The target was a bacterial acyl carrier protein, with the sequence: MNAKTPPPTDEELLQGIAEVARQHLDFDGELTMDTPLIEAMKLDSLRLLTLVVELEDRFLVCLEEGDEDGVETVGDLVAVLRSRLA

The starting binder was a nanobody (VHH), with the sequence: QVQLVESGGGSVQAGGSLRLSCAASGNTFILYTEGWFRQGPGKEREGVASIYGLREATYYTDSVKGRFTISQDNAKNTIYLQMNSLKPEDTAMYFCAGLLPVIDDTKVSFTNVYWGRGTQVTVSS

A model of the two together, with the target as the first chain:
Amino acid sequence: MNAKTPPPTDEELLQGIAEVARQHLDFDGELTMDTPLIEAMKLDSLRLLTLVVELEDRFLVCLEEGDEDGVETVGDLVAVLRSRLA
Amino acid sequence: QVQLVESGGGSVQAGGSLRLSCAASGNTFILYTEGWFRQGPGKEREGVASIYGLREATYYTDSVKGRFTISQDNAKNTIYLQMNSLKPEDTAMYFCAGLLPVIDDTKVSFTNVYWGRGTQVTVSS
């Protein structure tokens, strides 16, 4: 019996990000892996803090700073989430 | 490790005021962005207000604009949320949160999100 735990696909992570953005940031567009994060989600300090908090809650992870040079696109965020879920 | 401690919650009648405080403690600590979240009964958690420390720029969710004011006292490593004209729908557990550093041109840098344990605000009609 498998409990679960195939690794999430990029599409599953993308969908989760989109759901958080729609629910908490009133986002109504389309997200792709190349979507520029700050511009698409109109991030300011409140919206960024909200995004981080709700992603951590949604995925049960901690979005601690890694070795990467920051996150520009939704795809970069997907990679960060994947690394925290491993 | 950084700890955030909220205080100032309590019960108040509609139309009243409360001031919440969030004091930072720990070895050494500089938060770039600090803010308040709330979660009311049966509701999703929502961001309420934030302050961008070095420039003291403030941001508010629409439902509190004109009634709530966020401010800071850097000498005490404390932020405040002055809540005026309180309404029953403001009833919630209020949490302080913060992070370092945030937005650089086109990039976001994630750091630890530091959280307080919350303080209850109850507004009766």
């Amino acid at each position: 019996m498998n409990a679960k735990t195939p690794p999430p696909t990029d599409e599953e992570l993308l969908q989760g990000i989109a759901e958080v953005a729609r629910q908490h940031l009133d986002f109504d567009g389309e997200l792709t892996m190349d979507t520029p994060l700050i511009e698409a989600m109109k991030l300011d300090s409140l919206r960024l803090l909200t995004l981080v908090v709700e992603l951590e809650d949604r995925f049960l992870v901690c979005l601690e700073e890694g070795d990467e040079d920051g996150v520009e696109t939704v795809g970069d965020l997907v990679a960060v989430l994947r690394s925290r879920l491993a | 490790q950084v700890q955030l401690v909220e205080s100032g919650g309590g019960s108040v009648q509609a139309g009243g005021s409360l001031r919440l405080s969030c004091a930072a403690s720990g070895n050494t600590f500089i938060l770039y962005t600090e803010g308040w979240f709330r979660q009311g009964p049966g509701k999703e958690r929502e961001g309420v207000a934030s302050i961008y420390g070095l420039r003291e720029a403030t941001y508010y969710t629409d439902s509190v604009k004109g009634r709530f004011t966020i401010s800071q006292d850097n000498a005490k490593n404390t932020i405040y949320l002055q809540m005026n004209s309180l309404k029953p729908e403001d009833t919630a557990m209020y949490f302080c949160a913060g992070l370092l550093p945030v937005i650089d041109d086109t990039k976001v840098s994630f750091t630890n999100v530091y959280w307080g344990r919350g303080t209850q605000v109850t507004v009766s009609s």

The site spanned hydrophobic helical residues of the target, including I38, L48, L49, V52, V53, L77 and V80, together with D44, S45 and an acidic loop running from C62 to E72. Numbering was sequential along each chain, not by an antibody scheme. All structures and outcomes came from computational modelling, and none was measured. Each candidate carried mutations in the nanobody and was compared with the parent, the best design up to that point. The starting design had no reliably predicted pose.

T33→S/L99→E performed on a par with the parent in silico. The mutations removed a methyl group in CDR1 and put a charge in place of a hydrophobic side chain in CDR3. The pose remained uncertain, and neither was kept.

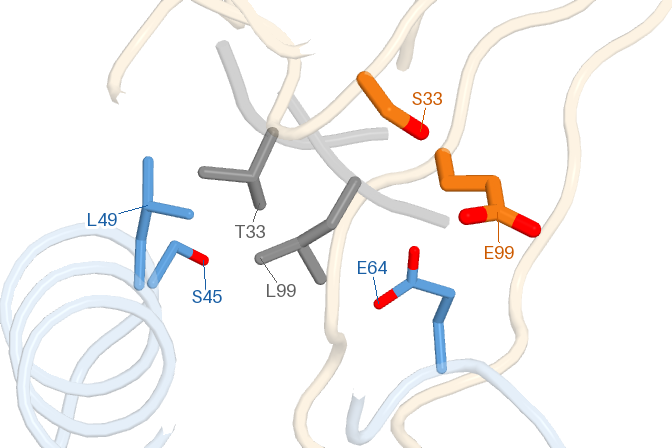
T33→S/L99→E near target S45, L49 and E64, with old side chains in gray, new ones in orange and target residues in blue. In every panel, a dashed line is a polar contact in that particular model; the description keeps to bonds found in a majority of the models.

Y59→F/F110→R underperformed the parent in silico. CDR2 lost a hydroxyl, and CDR3 exchanged an aromatic ring for a positive charge. Neither design was placed reliably, so contacts could not explain the decline.

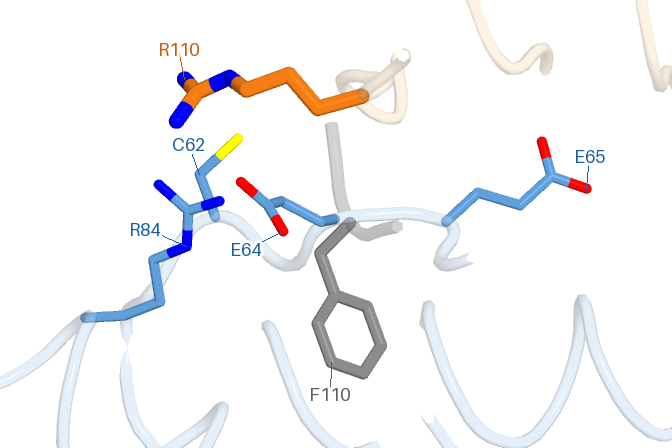
F110→R near target C62, E64, E65 and R84, with the old binder laid onto the new pose.

F110→V/T111→S outperformed the starting design in silico and became the parent. A defined pose emerged, with V110 against target V52, V71, L77 and V80 and its backbone hydrogen-bonded to target E68. Neighbouring S111 formed hydrogen bonds with target E68, R84 and the L63 backbone. A hydrophobic anchor beside a polar residue plausibly suited this boundary between helices and loop, though the two contributions could not be separated.

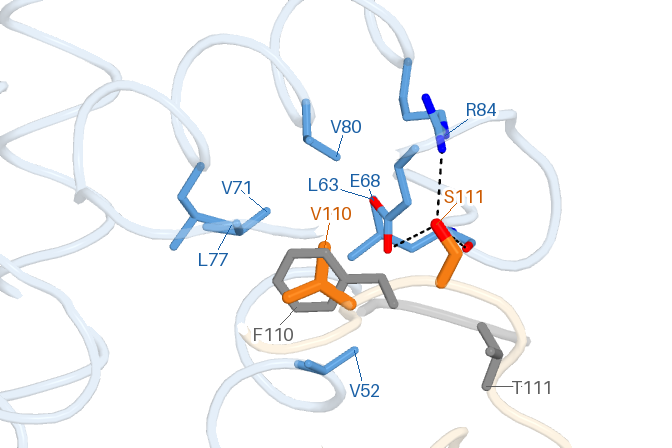
F110→V/T111→S among target V52, L63, E68, V71, L77, V80 and R84.

In silico, T33→I/L100→N/N112→R outperformed the parent and replaced it. In CDR1, I33 retained threonine's contact with target S45 and also reached L49, a fitting partner for an aliphatic side chain. R112 gave up asparagine's backbone hydrogen bonds with target L63 and E64 and lay along C62, L63 and E65, where its charge may have complemented the acidic loop. Position 100 had no persistent contact in either form. Binder V113 and Y114 gained packing on target V53 and E65, respectively, while positions 110 and 111 lost their hydrogen bonds to target E68 and R84.

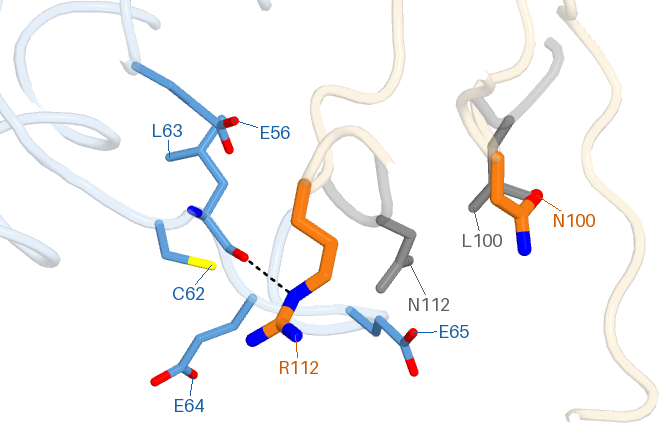
L100→N/N112→R with target E56, C62, L63, E64 and E65.

K107→G/V110→F underperformed by a wide margin in silico. In the parent, K107 rested on target V71 and E72, and V110 on V52 and V71. Removing one side chain while enlarging the other left no dependable pose, and either could have been responsible.

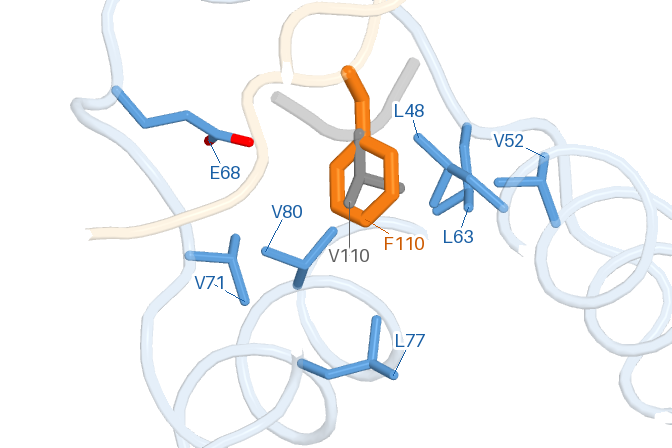
V110→F amid target L48, V52, L63, V71, L77 and V80.

L31→V/K107→G also greatly underperformed in silico, and its pose was unresolved. Binder L31 had made no lasting contact, making the lysine the likelier loss. Glycine offered neither an aliphatic stem for target V71 nor a positive charge near E72, and may have loosened CDR3.

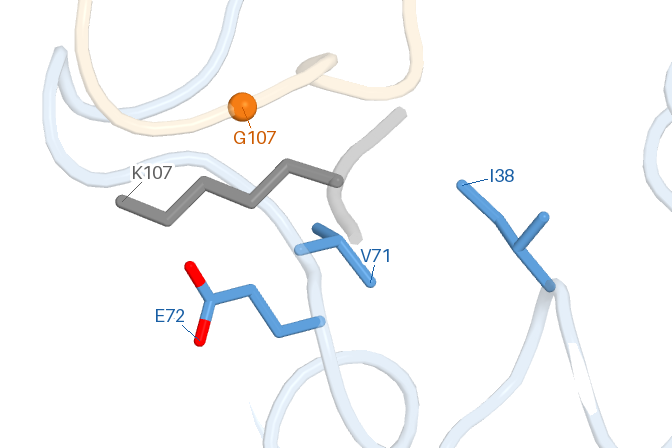
K107→G beside target I38, V71 and E72.

L99→I/K107→G severely underperformed the parent in silico. Binder L99 had packed against target L49 and V52, and isoleucine preserved its size and hydrophobicity. The pose nevertheless became uncertain, again implicating the missing lysine.

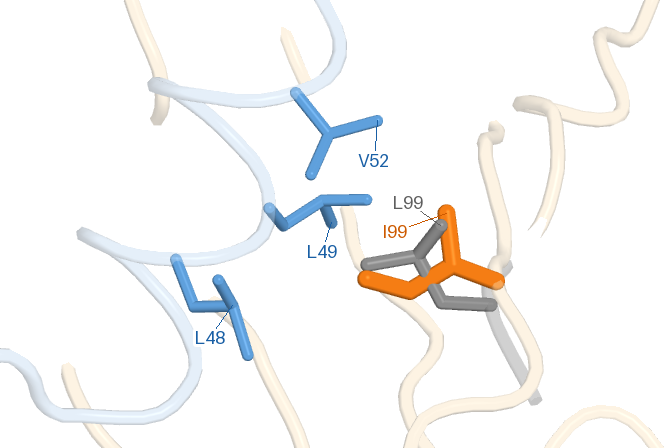
L99→I next to target L48, L49 and V52.

The candidate F29→D/V113→A underperformed in silico. F29 had lain against target E65, which aspartate might repel, and V113 against target L49, V52 and V53. Neither replacement held a steady contact. The pose shifted, bringing binder Y32, P101 and I103 onto target L49, S45 and L43, respectively, but separating I33 from target S45 and framework F37 from target L49 and T50.

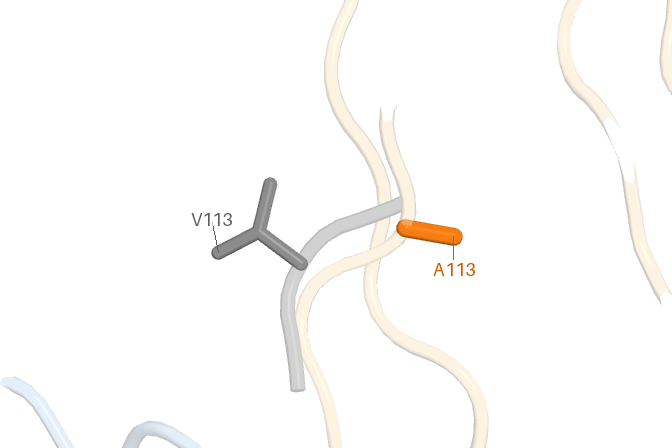
V113→A with the old binder laid onto the new pose and no target residue close enough to draw.

S50→M/V108→Y heavily underperformed in silico, with no reliable pose. In CDR2, S50 had packed on and hydrogen-bonded to target S45 and L46, the latter through its backbone. V108 had nestled against target I38 and L48 while pairing backbone to backbone with V71. Methionine lacked the hydroxyl, and both larger side chains may have crowded these close contacts.

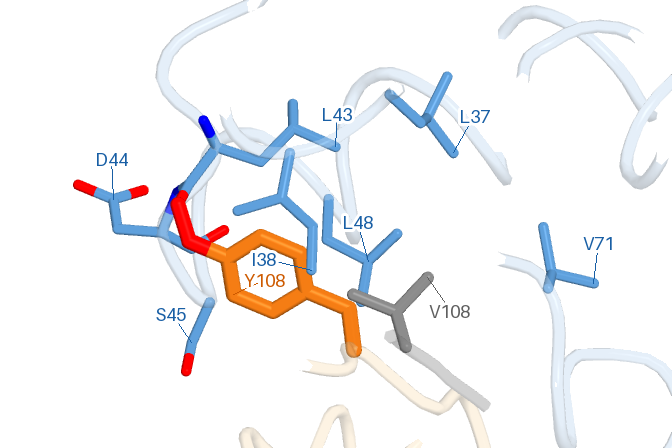
V108→Y near target L37, I38, L43, S45, L48 and V71.

D104→T/V110→F/V113→A underperformed the parent in silico. F110 retained valine's contacts with target V52 and V71 and added L77, showing that the ring could fit in the model. However, A113 lost valine's hydrophobic packing, and T104 lost a marginal contact with target I38. The pose moved, with binder P101 meeting target L49 and I103 meeting L43 and D44. The same I33 and F37 contacts disappeared as with F29→D/V113→A, suggesting a role for the shared alanine.

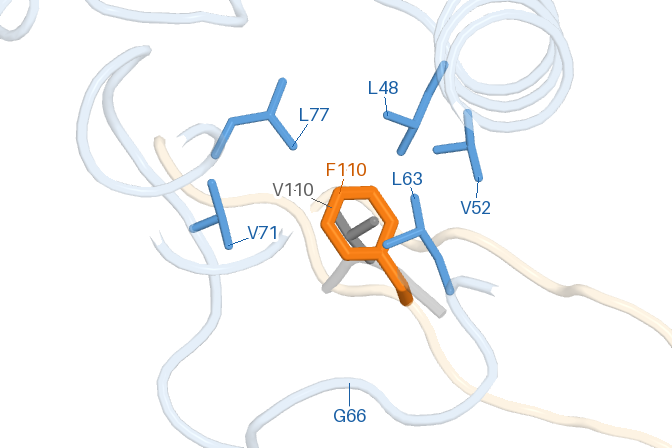
V110→F among target L48, V52, L63, V71 and L77.

In silico, I103→E/V108→T/S111→E underperformed markedly and could not be placed with confidence. I103 and V108 had both packed on target L48, which probably made polar replacements unfavorable. S111 had only skirted the target, but close to E56, E64 and E68, where another negative charge could be repelled.

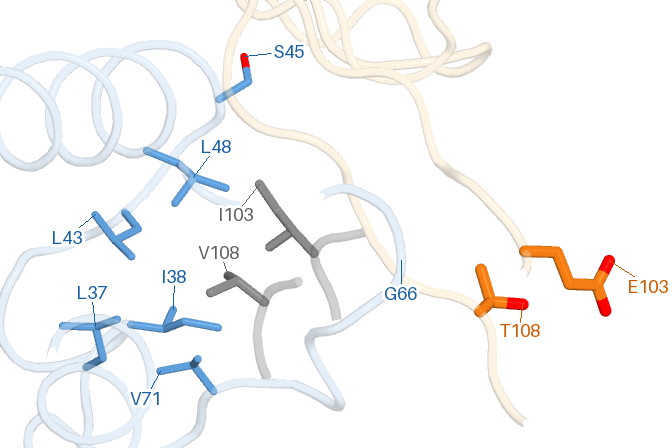
I103→E/V108→T near target I38, L43, L48 and V71, with the variant laid onto the parent's pose.

K107→G/V113→P underperformed sharply in silico and lost the defined pose. It removed the lysine from target V71 and E72 and placed proline, which constrains the backbone and lacks an amide hydrogen, where valine had met target L49, V52 and V53. Every candidate with G107 had fared similarly, although that mutation was never tested alone.

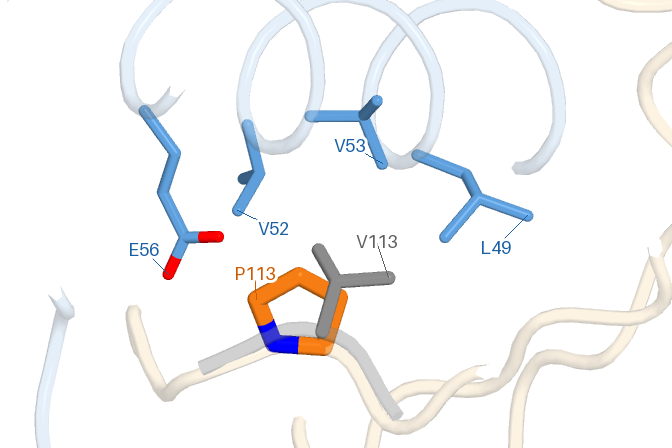
V113→P facing target L49, V52, V53 and E56.

E34→Y/P101→G/V113→A outperformed the parent by a wide margin in silico, and all three mutations were carried forward. A113 traded valine's packing for a backbone hydrogen bond to target E56. G101 gave up proline's contact with target L48, while binder I103 gained one with target D44. Y34, like the glutamate, only grazed target L49. Since A113 had appeared in two poorer candidates, its effect seemed to depend on context. A more flexible CDR3 or one fewer negative charge near an acidic target may have helped, but the contacts did not account for so large a gain.

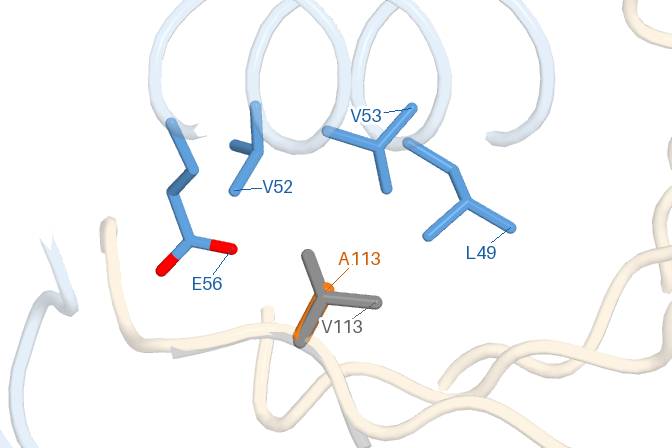
V113→A alongside target L49, V52, V53 and E56.

Y52→N/D105→Y/S111→Q strongly underperformed the new parent in silico. In CDR2, N52 only brushed target S45, on which tyrosine had packed, and position 105 stayed peripheral to target I38. Q111 kept serine's packing on target E65 and added a hydrogen bond to the G66 backbone, while binder T106 gained one to target E72. These additions did not rescue the candidate, and the lost aromatic packing was a plausible cause.

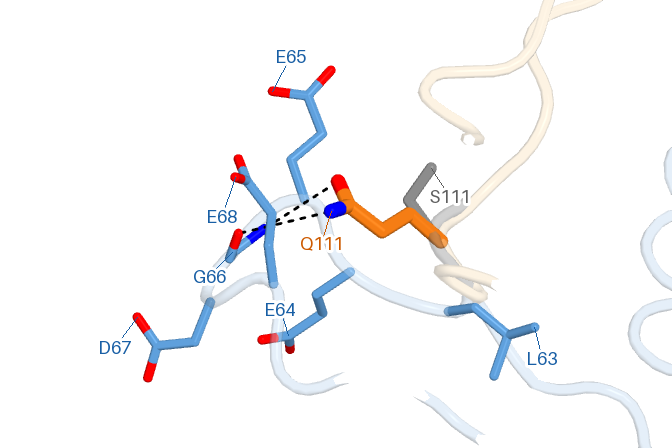
S111→Q beside the target loop from L63 to E68.

I33→Q/T106→S/S109→R substantially underperformed in silico. Q33 formed hydrogen bonds with target S45 but lost isoleucine's contact with L49. S106 no longer packed on target E72, and R109 approached target L48, E68 and G70 only loosely. Binder I103 gained target L43, V110 moved from target V71 to V52, and A97 left target L49. New hydrogen bonds apparently did not compensate for the lost packing.

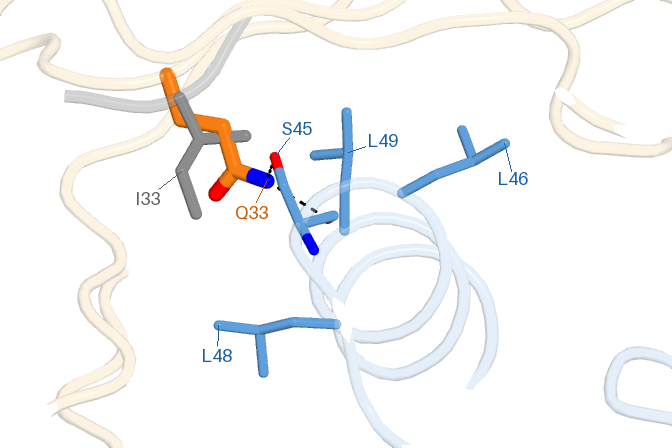
I33→Q near target S45, L46, L48 and L49.

D104→T/S109→T roughly matched the parent in silico and was not kept. Before and after mutation, position 104 made only glancing contact with target I38, and position 109 with L48. Binder T106 lost its packing on target E72 without evident cost. Both mutated positions appeared to tolerate a small polar substitution.

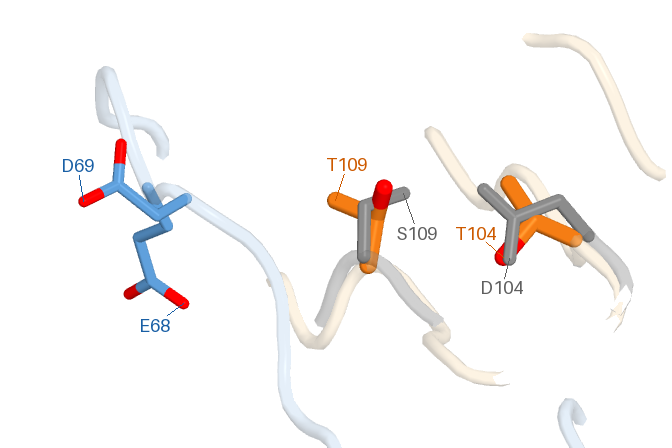
D104→T/S109→T near target E68 and D69.

L99→I/V110→F outperformed the parent in silico and succeeded it. I99 preserved leucine's contacts with target L48, L49 and V52, although binder A97 left L49. Whereas V110 had packed only on target V71, F110 reached V52, L63, V71, L77 and V80. Fuller occupation of this hydrophobic pocket probably contributed, but it was not isolated. Phenylalanine here had also occurred in the starting design and two poorer candidates, so any benefit appeared to depend on the surrounding residues.

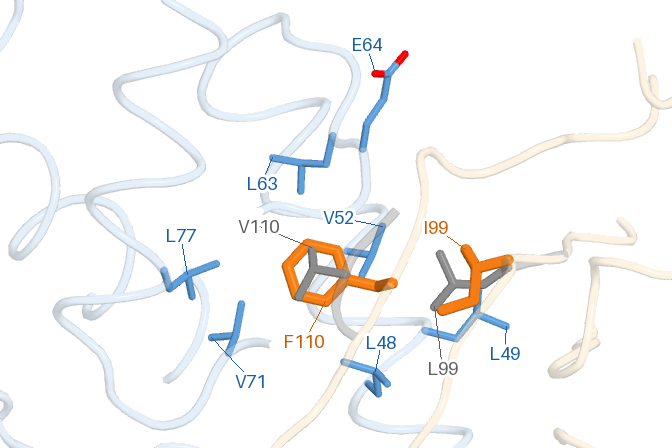
L99→I/V110→F against target L48, L49, V52, L63, V71 and L77.

S50→F/Y59→L/D105→T greatly underperformed in silico, leaving the pose undetermined. F50 could not reproduce serine's side-chain hydrogen bonding near target S45 and L46, and L59 replaced a ring that had packed on target D44 and S45. D105 had been marginal to target I38. As with methionine, a bulky residue at position 50 may have obstructed the approach of CDR2.

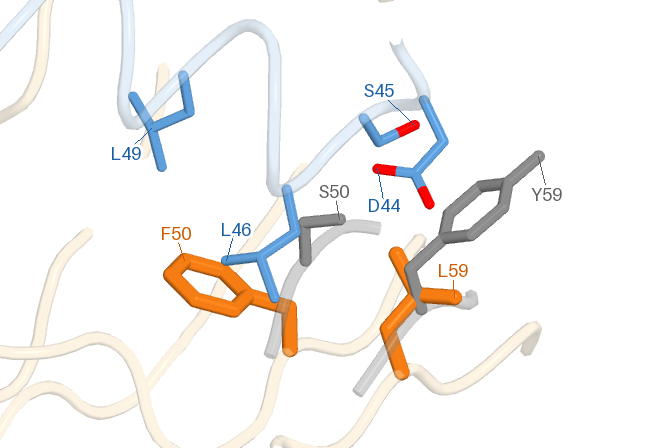
S50→F/Y59→L beside target D44, S45, L46 and L49.

The best design overall came from L99→I/V110→F. It far outperformed the start in silico and had a confidently predicted interface. With position 110 back to phenylalanine, its net mutations were T33→I/E34→Y/L99→I/L100→N/P101→G/T111→S/N112→R/V113→A, giving the sequence: QVQLVESGGGSVQAGGSLRLSCAASGNTFILYIYGWFRQGPGKEREGVASIYGLREATYYTDSVKGRFTISQDNAKNTIYLQMNSLKPEDTAMYFCAGINGVIDDTKVSFSRAYWGRGTQVTVSS

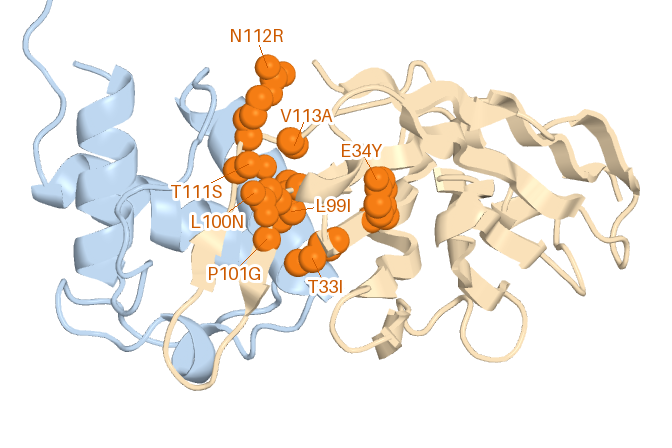
The whole final complex, with the target in pale blue, the binder in pale orange and side chains that differ from the start as orange spheres.

Taken together, the predictions favored hydrophobic coverage of the target's helices. Binder I33, I99, I103 and V108 supplied aliphatic packing around target L48 and L49, while F110 filled the pocket between target V52, L63, V71, L77 and V80 once the surrounding residues suited it. Framework F37 and W115 covered target V53. Around target D44, S45 and L46, the preferred arrangement was a small hydrogen-bonding serine at binder position 50, with tyrosines at 52 and 59.

Along the acidic edges, the models favored long basic side chains and backbone hydrogen bonds. Binder K107 lay on target V71 and E72, R112 on target C62, and framework R45 formed salt bridges with target E54 and D57. The backbones of binder V108, R112 and A113 bonded to target V71, L63 and E56, respectively. Because mutations were tested in groups, the cautions remained inferences. The predictions argued against glycine at binder position 107, bulk at 50 or 108, polar replacements at 33, 103 or 108, and added negative charge facing the target's acidic loop.